# Interface replacements in an antibody Fv designed against LprI

The target was the lysozyme inhibitor LprI N-terminal domain-containing protein of *Methyloceanibacter methanicus*.

Target sequence: MLIVAWLLSLSVLSANADPEDGPDRLEAANKVIKKKSEELRTRCLENPDIYLPSDAPDYLQGELYERFCWCYGVNSARMGMAELIRKGADGVKSVRTADRYAHAKCYQQAVELGKQQ

Starting Fv, with VH and VL each numbered sequentially: VH: DVQLQESGPSLVKPSQTLSLTCSVTGDSVSSKSWSWIRKFPGNRLEYMGYVYASGYVLYNPSLKSRISITRDTSKNQYYLDLNSVTTEDTATYYCANGNLEYWGQGTLVTVSA VL: DIVLTQSPATLSVTPGNSVSLSCRASQSVRSRLHWYQQKSHESPRLLIKFANKLASGIPSRFSGSGSGTDFTLSINSVETEDFGMYFCQQVLTGIWTFGGGTKLEIK

Modelled complex:
Amino acid sequence: MLIVAWLLSLSVLSANADPEDGPDRLEAANKVIKKKSEELRTRCLENPDIYLPSDAPDYLQGELYERFCWCYGVNSARMGMAELIRKGADGVKSVRTADRYAHAKCYQQAVELGKQQ
Amino acid sequence: DVQLQESGPSLVKPSQTLSLTCSVTGDSVSSKSWSWIRKFPGNRLEYMGYVYASGYVLYNPSLKSRISITRDTSKNQYYLDLNSVTTEDTATYYCANGNLEYWGQGTLVTVSA
Amino acid sequence: DIVLTQSPATLSVTPGNSVSLSCRASQSVRSRLHWYQQKSHESPRLLIKFANKLASGIPSRFSGSGSGTDFTLSINSVETEDFGMYFCQQVLTGIWTFGGGTKLEIK
Repeated sequence: MLIVAWLLSLSVLSANADPEDGPDRLEAANKVIKKKSEELRTRCLENPDIYLPSDAPDYLQGELYERFCWCYGVNSARMGMAELIRKGADGVKSVRTADRYAHAKCYQQAVELGKQQ
Repeated sequence: DVQLQESGPSLVKPSQTLSLTCSVTGDSVSSKSWSWIRKFPGNRLEYMGYVYASGYVLYNPSLKSRISITRDTSKNQYYLDLNSVTTEDTATYYCANGNLEYWGQGTLVTVSA
Repeated sequence: DIVLTQSPATLSVTPGNSVSLSCRASQSVRSRLHWYQQKSHESPRLLIKFANKLASGIPSRFSGSGSGTDFTLSINSVETEDFGMYFCQQVLTGIWTFGGGTKLEIK
């Protein structure tokens, strides 16, 4: 459980930016990340049949499901953007891998939160 | 225990907006999810919409152009607005919590000239 | 949209006998299906959660079974207070849809 993945995403964005264009490129990337995060979150909220694993516990609904979708949208968007910046067009497969990882991580976190309740 | 109570008009004319209030006690409107459901004559139930704790609303697609669900945290209430009603909107309207474990008593709304 | 088809539309039963009510979904809803009872002049009452879990305060003569697309609500030894409407509801996805209902009436 590490803030490192978030910091690495920011570091990758910074490392790949032209020094003269650094702040503008980072701002553009953050704008895309925000938009993509909102799109993924909305799709998640509207489509539990797609985003809930077949063995998902019954308590993964309502507020807990909403929290899962927010976690998923942000993480997938940030990690996917980091892969695209690092690899360009060759990063499409890595974006899909990042999406699956974000889903699994956020799903596990939501399951664990539900056990504590 | 959560308690829900519907309030609003019992008679609405065609083309007007049907506005209902759900008053919630025993839980916070802003921290949980909430629902509007209606039952037509002939015993058909229709899920109208669901508001997440964040305020994001899932609307029934058949109503999406006419329906609005909103909340007022300070009054611990949430609302249903249904625009441009017709006689086909005559139904008993229920508010309920998100998992439909707690229901209001229902309010019959008749749409008639 | 997921369509839920309940059958029969009306079921006549003598108190003391047992009955089964059917709900069929147009596509898999896994086990995310609930059952409700609604008596005349009352709000719906949650009976069964997630296909087979009895809701709080519901008598053990009610039970649910099934998964995927085919679900059954069973009432063992029907009592006079059990007459009324019964609805299934899918709680998997989209706007959660209800079945058309089964009316349980005295024979």

All structures and outcomes described here were predicted by computation, not measured.

## 1. VH S33E/S54R and VL G94S

In the starting design, the first reference, the VH S33 backbone hydrogen-bonded to target E63, and VH S54 bonded to target E66 through both backbone and side chain. VL G94 only grazed target E46.

The mutant ranked better and became the reference. VH E33 lay against target G62 and E63, bonding to the latter's backbone. VH R54 kept its backbone bond and rested on target E66 and W70, while VL S94 bonded to the target E46 backbone. Together these gains apparently outweighed nearby like charges (VH E33 with target E66, VH R54 with target R67) and the loss of VH K32 packing against target E63 and VL T93 bonding to target D49.

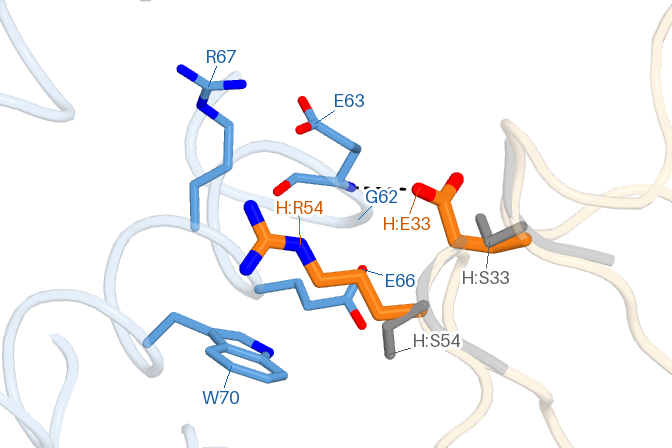
VH S54R/S33E, with old side chains in gray and new in orange, beside target G62, E63, E66, R67 and W70 in blue. Here and below, any dashes link polar atoms that lie close in one sampled model; the description keeps to bonds found in a majority of the models.

## 2. VL R32I

VL R32 hydrogen-bonded to the backbone of target L60, in a loop.

Isoleucine was predicted to be strongly deleterious, and the Fv could not be placed reliably. An aliphatic side chain cannot donate a hydrogen bond, so an anchor to this loop was probably lost.

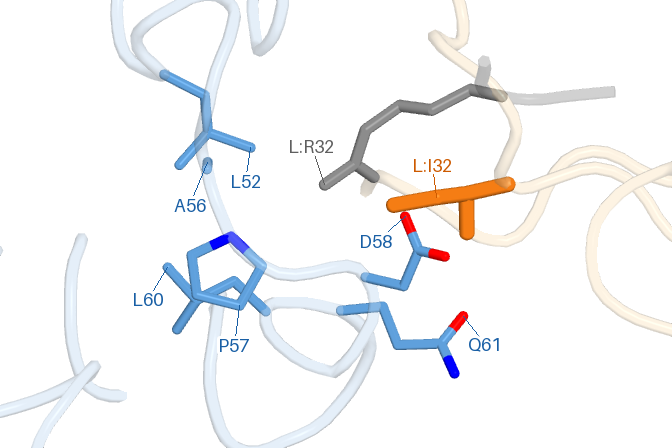
VL R32I beside target P57, D58, L60 and Q61.

## 3. VH Y52R

VH Y52 lay against target L45 and E66, both helical, and bonded to the L45 backbone.

This mutant ranked far worse. No dependable binding mode emerged, but a flexible, charged side chain plausibly made a poor substitute for a flat ring beside leucine.

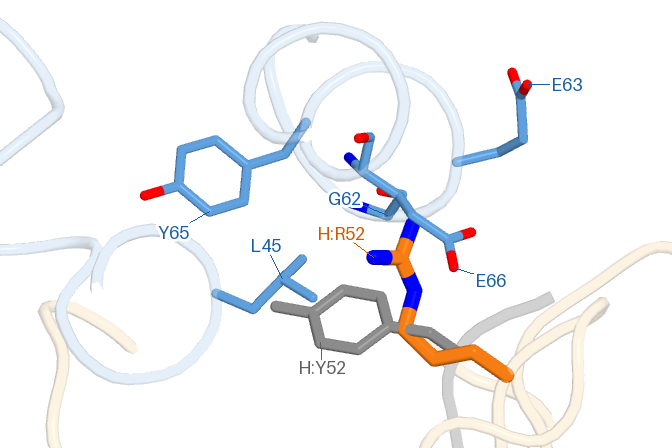
VH Y52R, overlaid on the reference pose, with target L45, G62 and E66.

## 4. VH R54I

VH R54 contacted target E66 and W70 near R67, with its backbone bonded to E66.

The replacement was predicted to weaken binding greatly and left the complex uncertain. Because serine had been accommodated here, losing arginine seemed an incomplete explanation. The branched, nonpolar isoleucine may have disturbed the backbone's approach to target E66.

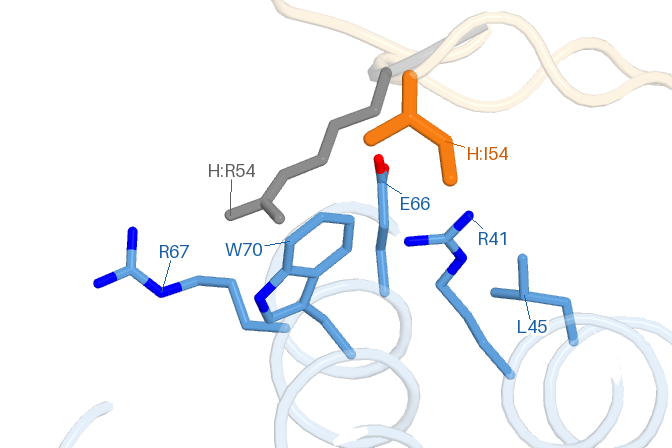
VH R54I near target E66, R67 and W70.

## 5. VH A53R/R54S and VL S94G

VH A53 offered only a backbone bond to target E66. The other replacements restored starting residues, removing VH R54 from target E66 and W70, and VL S94 from target E46.

The combination was predicted to be neutral, and the reference stood. VH R53 formed a salt bridge with target E63, VH S54 bonded to target E66, and VL T93 regained its bond to target D49. Diminished contact with target L45, E46 and W70 may have offset these gains.

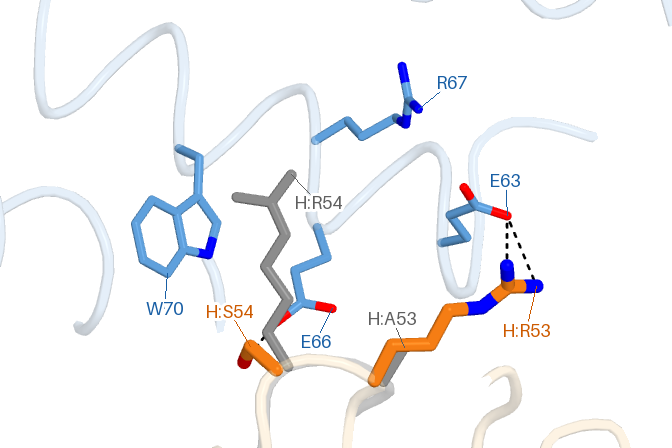
VH R54S/A53R with target E63, E66, R67 and W70.

## 6. VH A53V

The VH A53 backbone bonded to target E66, but its methyl group had no steady partner.

Valine was predicted to strengthen binding and was carried forward. It preserved the bond and added packing against target E63, probably by filling a small space that alanine left open.

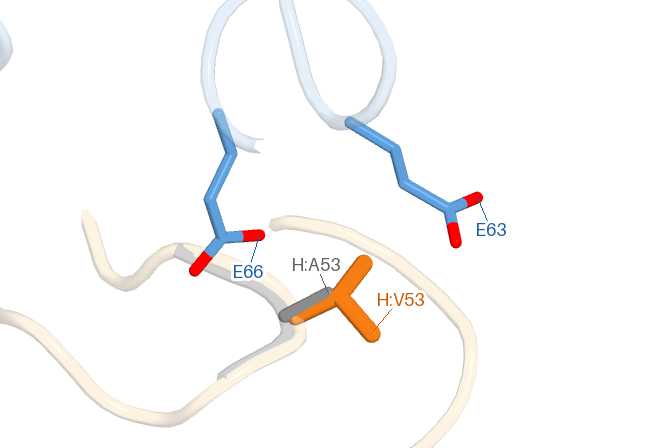
VH A53V beside target E63 and E66.

## 7. VH Y52L/V53H

In the new reference, VH Y52 touched target L45, G62 and E66, while VH V53 touched target E63 and bonded to E66.

The pair ranked far worse. VH H53 still engaged target E63 and E66, but VH L52 reached only E66, and VH E33 lost its packing against target E63. Removing the aromatic ring at VH 52 was a plausible cause, although the histidine may have contributed.

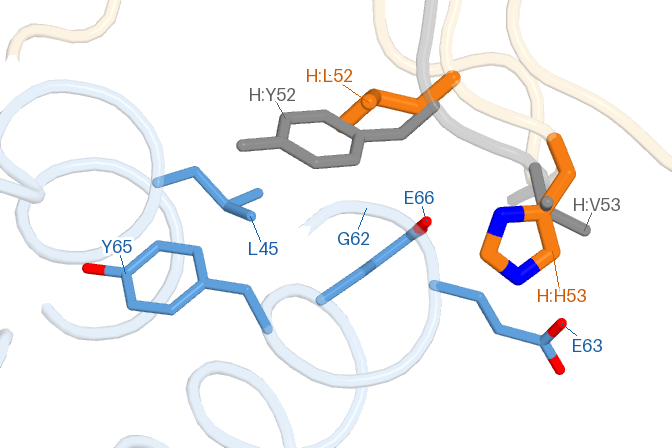
VH Y52L/V53H with target L45, G62, E63 and E66.

## 8. VH Y52F and VL V91N

VH Y52 rested on target L45, G62 and E66, whereas VL V91 made no lasting contact with the target.

Predicted to be beneficial, this mutant became the reference. VH F52 stayed against target L45 and E66, and VL N91 hydrogen-bonded to target Q61. VL R32 gained bonds to the backbone of target P57 and L60, while VL S94 released target E46. A firmer hold on the loop may explain the improvement, though neither replacement was examined alone.

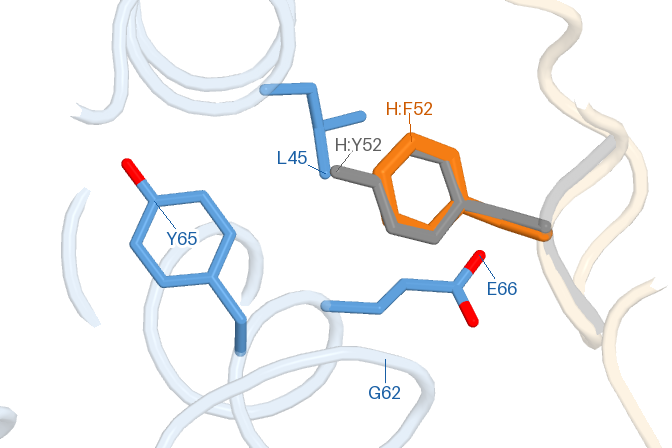
VH Y52F among target L45, G62, Y65 and E66.

## 9. VL R30Q/F50G

VL R30 bonded to the backbone of target D49, L52 and P53, and VL F50 lay against target D58.

Binding was predicted to weaken sharply, with no trustworthy placement of the Fv. The shorter, neutral glutamine probably could not reproduce arginine's bonds, and glycine offered no ring for packing. Either loss could have been responsible.

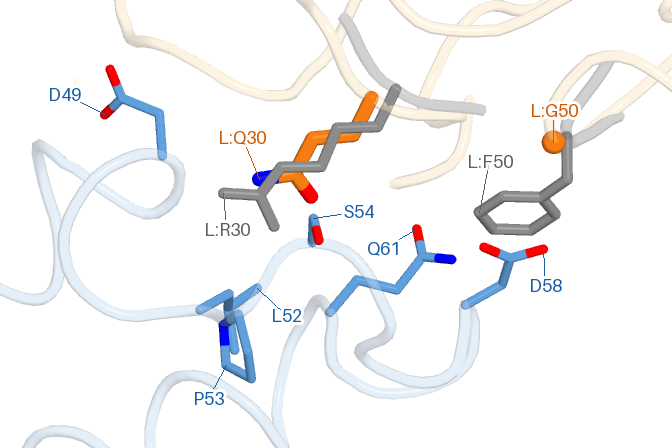
VL R30Q/F50G with target D49, L52, P53 and D58.

## 10. VH R54F and VL R30Y

VH R54 engaged target E66 and W70, while VL R30 held the backbone of target D49, L52 and P53.

The mutant ranked far worse and adopted a different pose. VH F54 settled on a largely hydrophobic target patch including A28, V32, M81, L84 and I85, and VL Y30 found no stable partner. Exchanging both arginines for aromatics probably undermined recognition of the original acidic site.

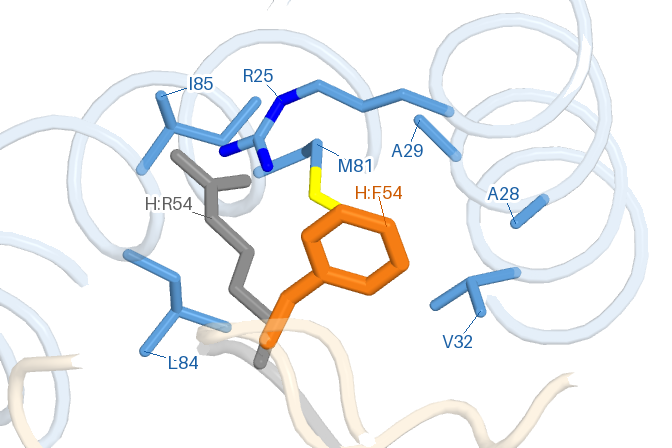
VH R54F, with the reference Fv overlaid on the new pose, near target R25, V32, M81, L84 and I85.

## 11. VH V53L

VH V53 sat against target E63, with its backbone bonded to target E66.

Leucine ranked worse. The contacts were unchanged and did not explain the result, though the longer side chain may have fitted less snugly.

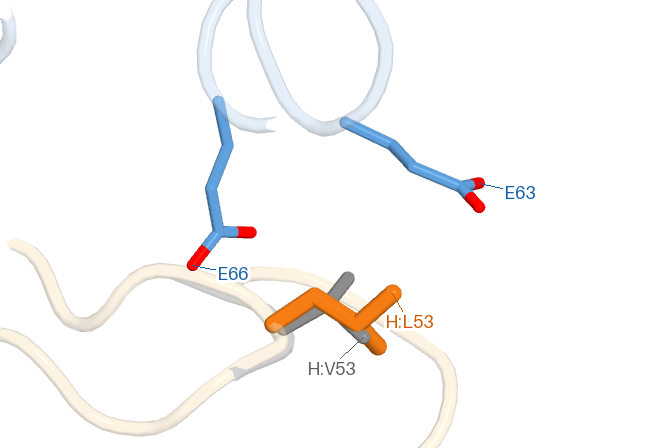
VH V53L beside target E63 and E66.

## 12. VL R32P

VL R32 hydrogen-bonded to the backbone of target P57 and L60.

The predicted effect was strongly deleterious. Proline made no persistent contact, and VL R30 lost its bonds to target D49 and L52. New bonds from VL S31 to target D58 and VL S94 to target E46 did not compensate. As with isoleucine, the missing hydrogen-bond donor was the likely cause, perhaps compounded by distortion of CDR-L1.

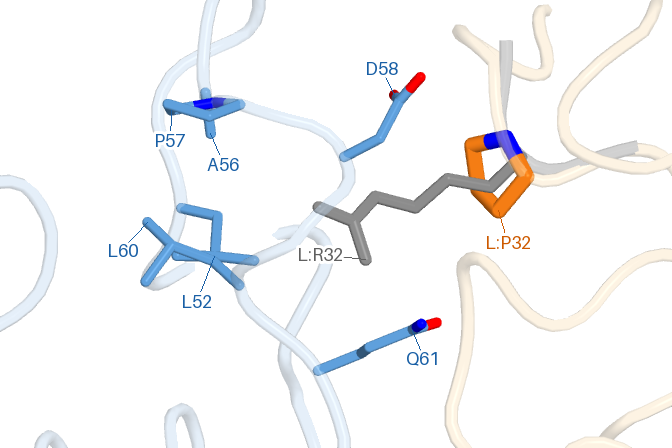
VL R32P near target L52, P57, D58 and L60.

## 13. VH L58R

VH L58 leaned against target E46.

Arginine was predicted to weaken binding. It retained that contact and bonded to the target L45 backbone, while VL S94 re-engaged target E46, so the contacts did not account for the decline. The cost of confining and desolvating a long, charged side chain was one possibility.

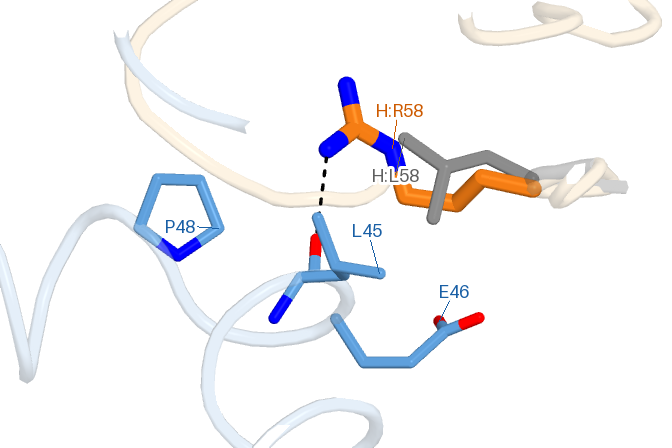
VH L58R with target L45, E46 and P48.

## 14. VH Y56F and VL R30Y/T93I

VH Y56 covered target T42, L45 and E46 and hydrogen-bonded to E46. VL R30 bonded to the backbone of target D49, L52 and P53, and VL T93 merely brushed target D49.

This combination ranked far worse and yielded no credible complex. Losing the VH Y56 hydroxyl or the VL R30 guanidinium could each have removed hydrogen bonds, but the individual effects were not separable.

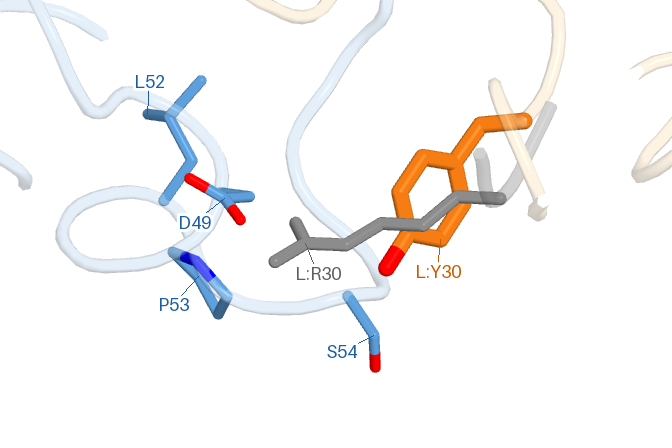
VL R30Y beside target D49, L52, P53 and S54.

## 15. VH F52D/R54K/Y56L

VH F52 contacted target L45 and E66, VH R54 met target E66 and W70, and VH Y56 spanned target T42, L45 and E46.

Together the replacements were predicted to be highly deleterious, and the binding mode was unresolved. Both aromatic rings were gone, and aspartate would have brought a negative charge near target E66, which probably disrupted the CDR-H2 interface. The role of lysine remained unknown.

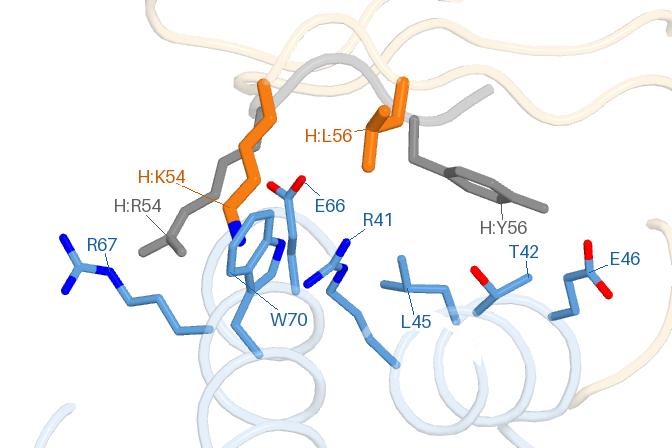
VH Y56L/R54K, overlaid on the reference pose, with target T42, L45, E46, E66 and W70.

## Final design and target preferences

Mutant 8 was the best design overall and ranked far better than the start. It carried VH S33E/Y52F/A53V/S54R and VL V91N/G94S.

Final Fv: VH: DVQLQESGPSLVKPSQTLSLTCSVTGDSVSSKEWSWIRKFPGNRLEYMGYVFVRGYVLYNPSLKSRISITRDTSKNQYYLDLNSVTTEDTATYYCANGNLEYWGQGTLVTVSA VL: DIVLTQSPATLSVTPGNSVSLSCRASQSVRSRLHWYQQKSHESPRLLIKFANKLASGIPSRFSGSGSGTDFTLSINSVETEDFGMYFCQQNLTSIWTFGGGTKLEIK

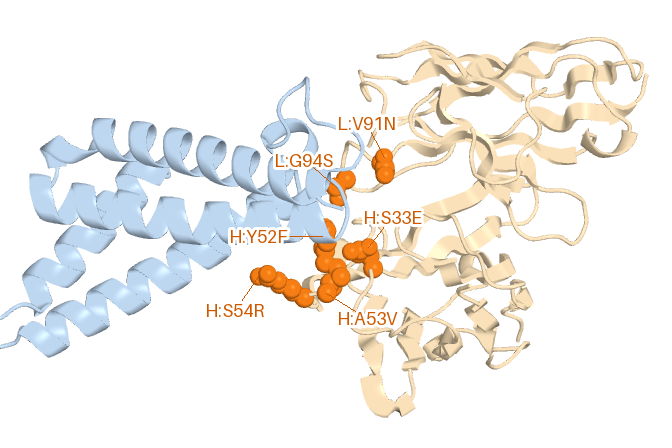
The final complex, with the target in pale blue, the Fv in pale orange and side chains differing from the start as orange spheres.

Against the target helices, the predictions favored an aromatic ring at VH 52 over target L45 and E66, a compact valine at VH 53 beside target E63, and arginine at VH 54 reaching target W70. Backbone bonds from VH 53 and 54 held target E66. VH E33, Y56 and L58 completed this surface, although the contributions of E33 and Y56 were never isolated.

Along the target loop, the predictions favored hydrogen-bond donors, most clearly VL R32, which bound the target backbone. VL R30 appeared to serve similarly and VL N91 reached target Q61, but both were varied only in combinations. VL F50 and K53 supplied a ring and a positive charge for target D58.

The rankings argued against replacing either CDR-L1 arginine, removing the ring at VH 52, or introducing leucine at VH 53, isoleucine at VH 54 or arginine at VH 58. Although the site was acidic, the predictions favored close fit and well-placed hydrogen bonds over added positive charge alone.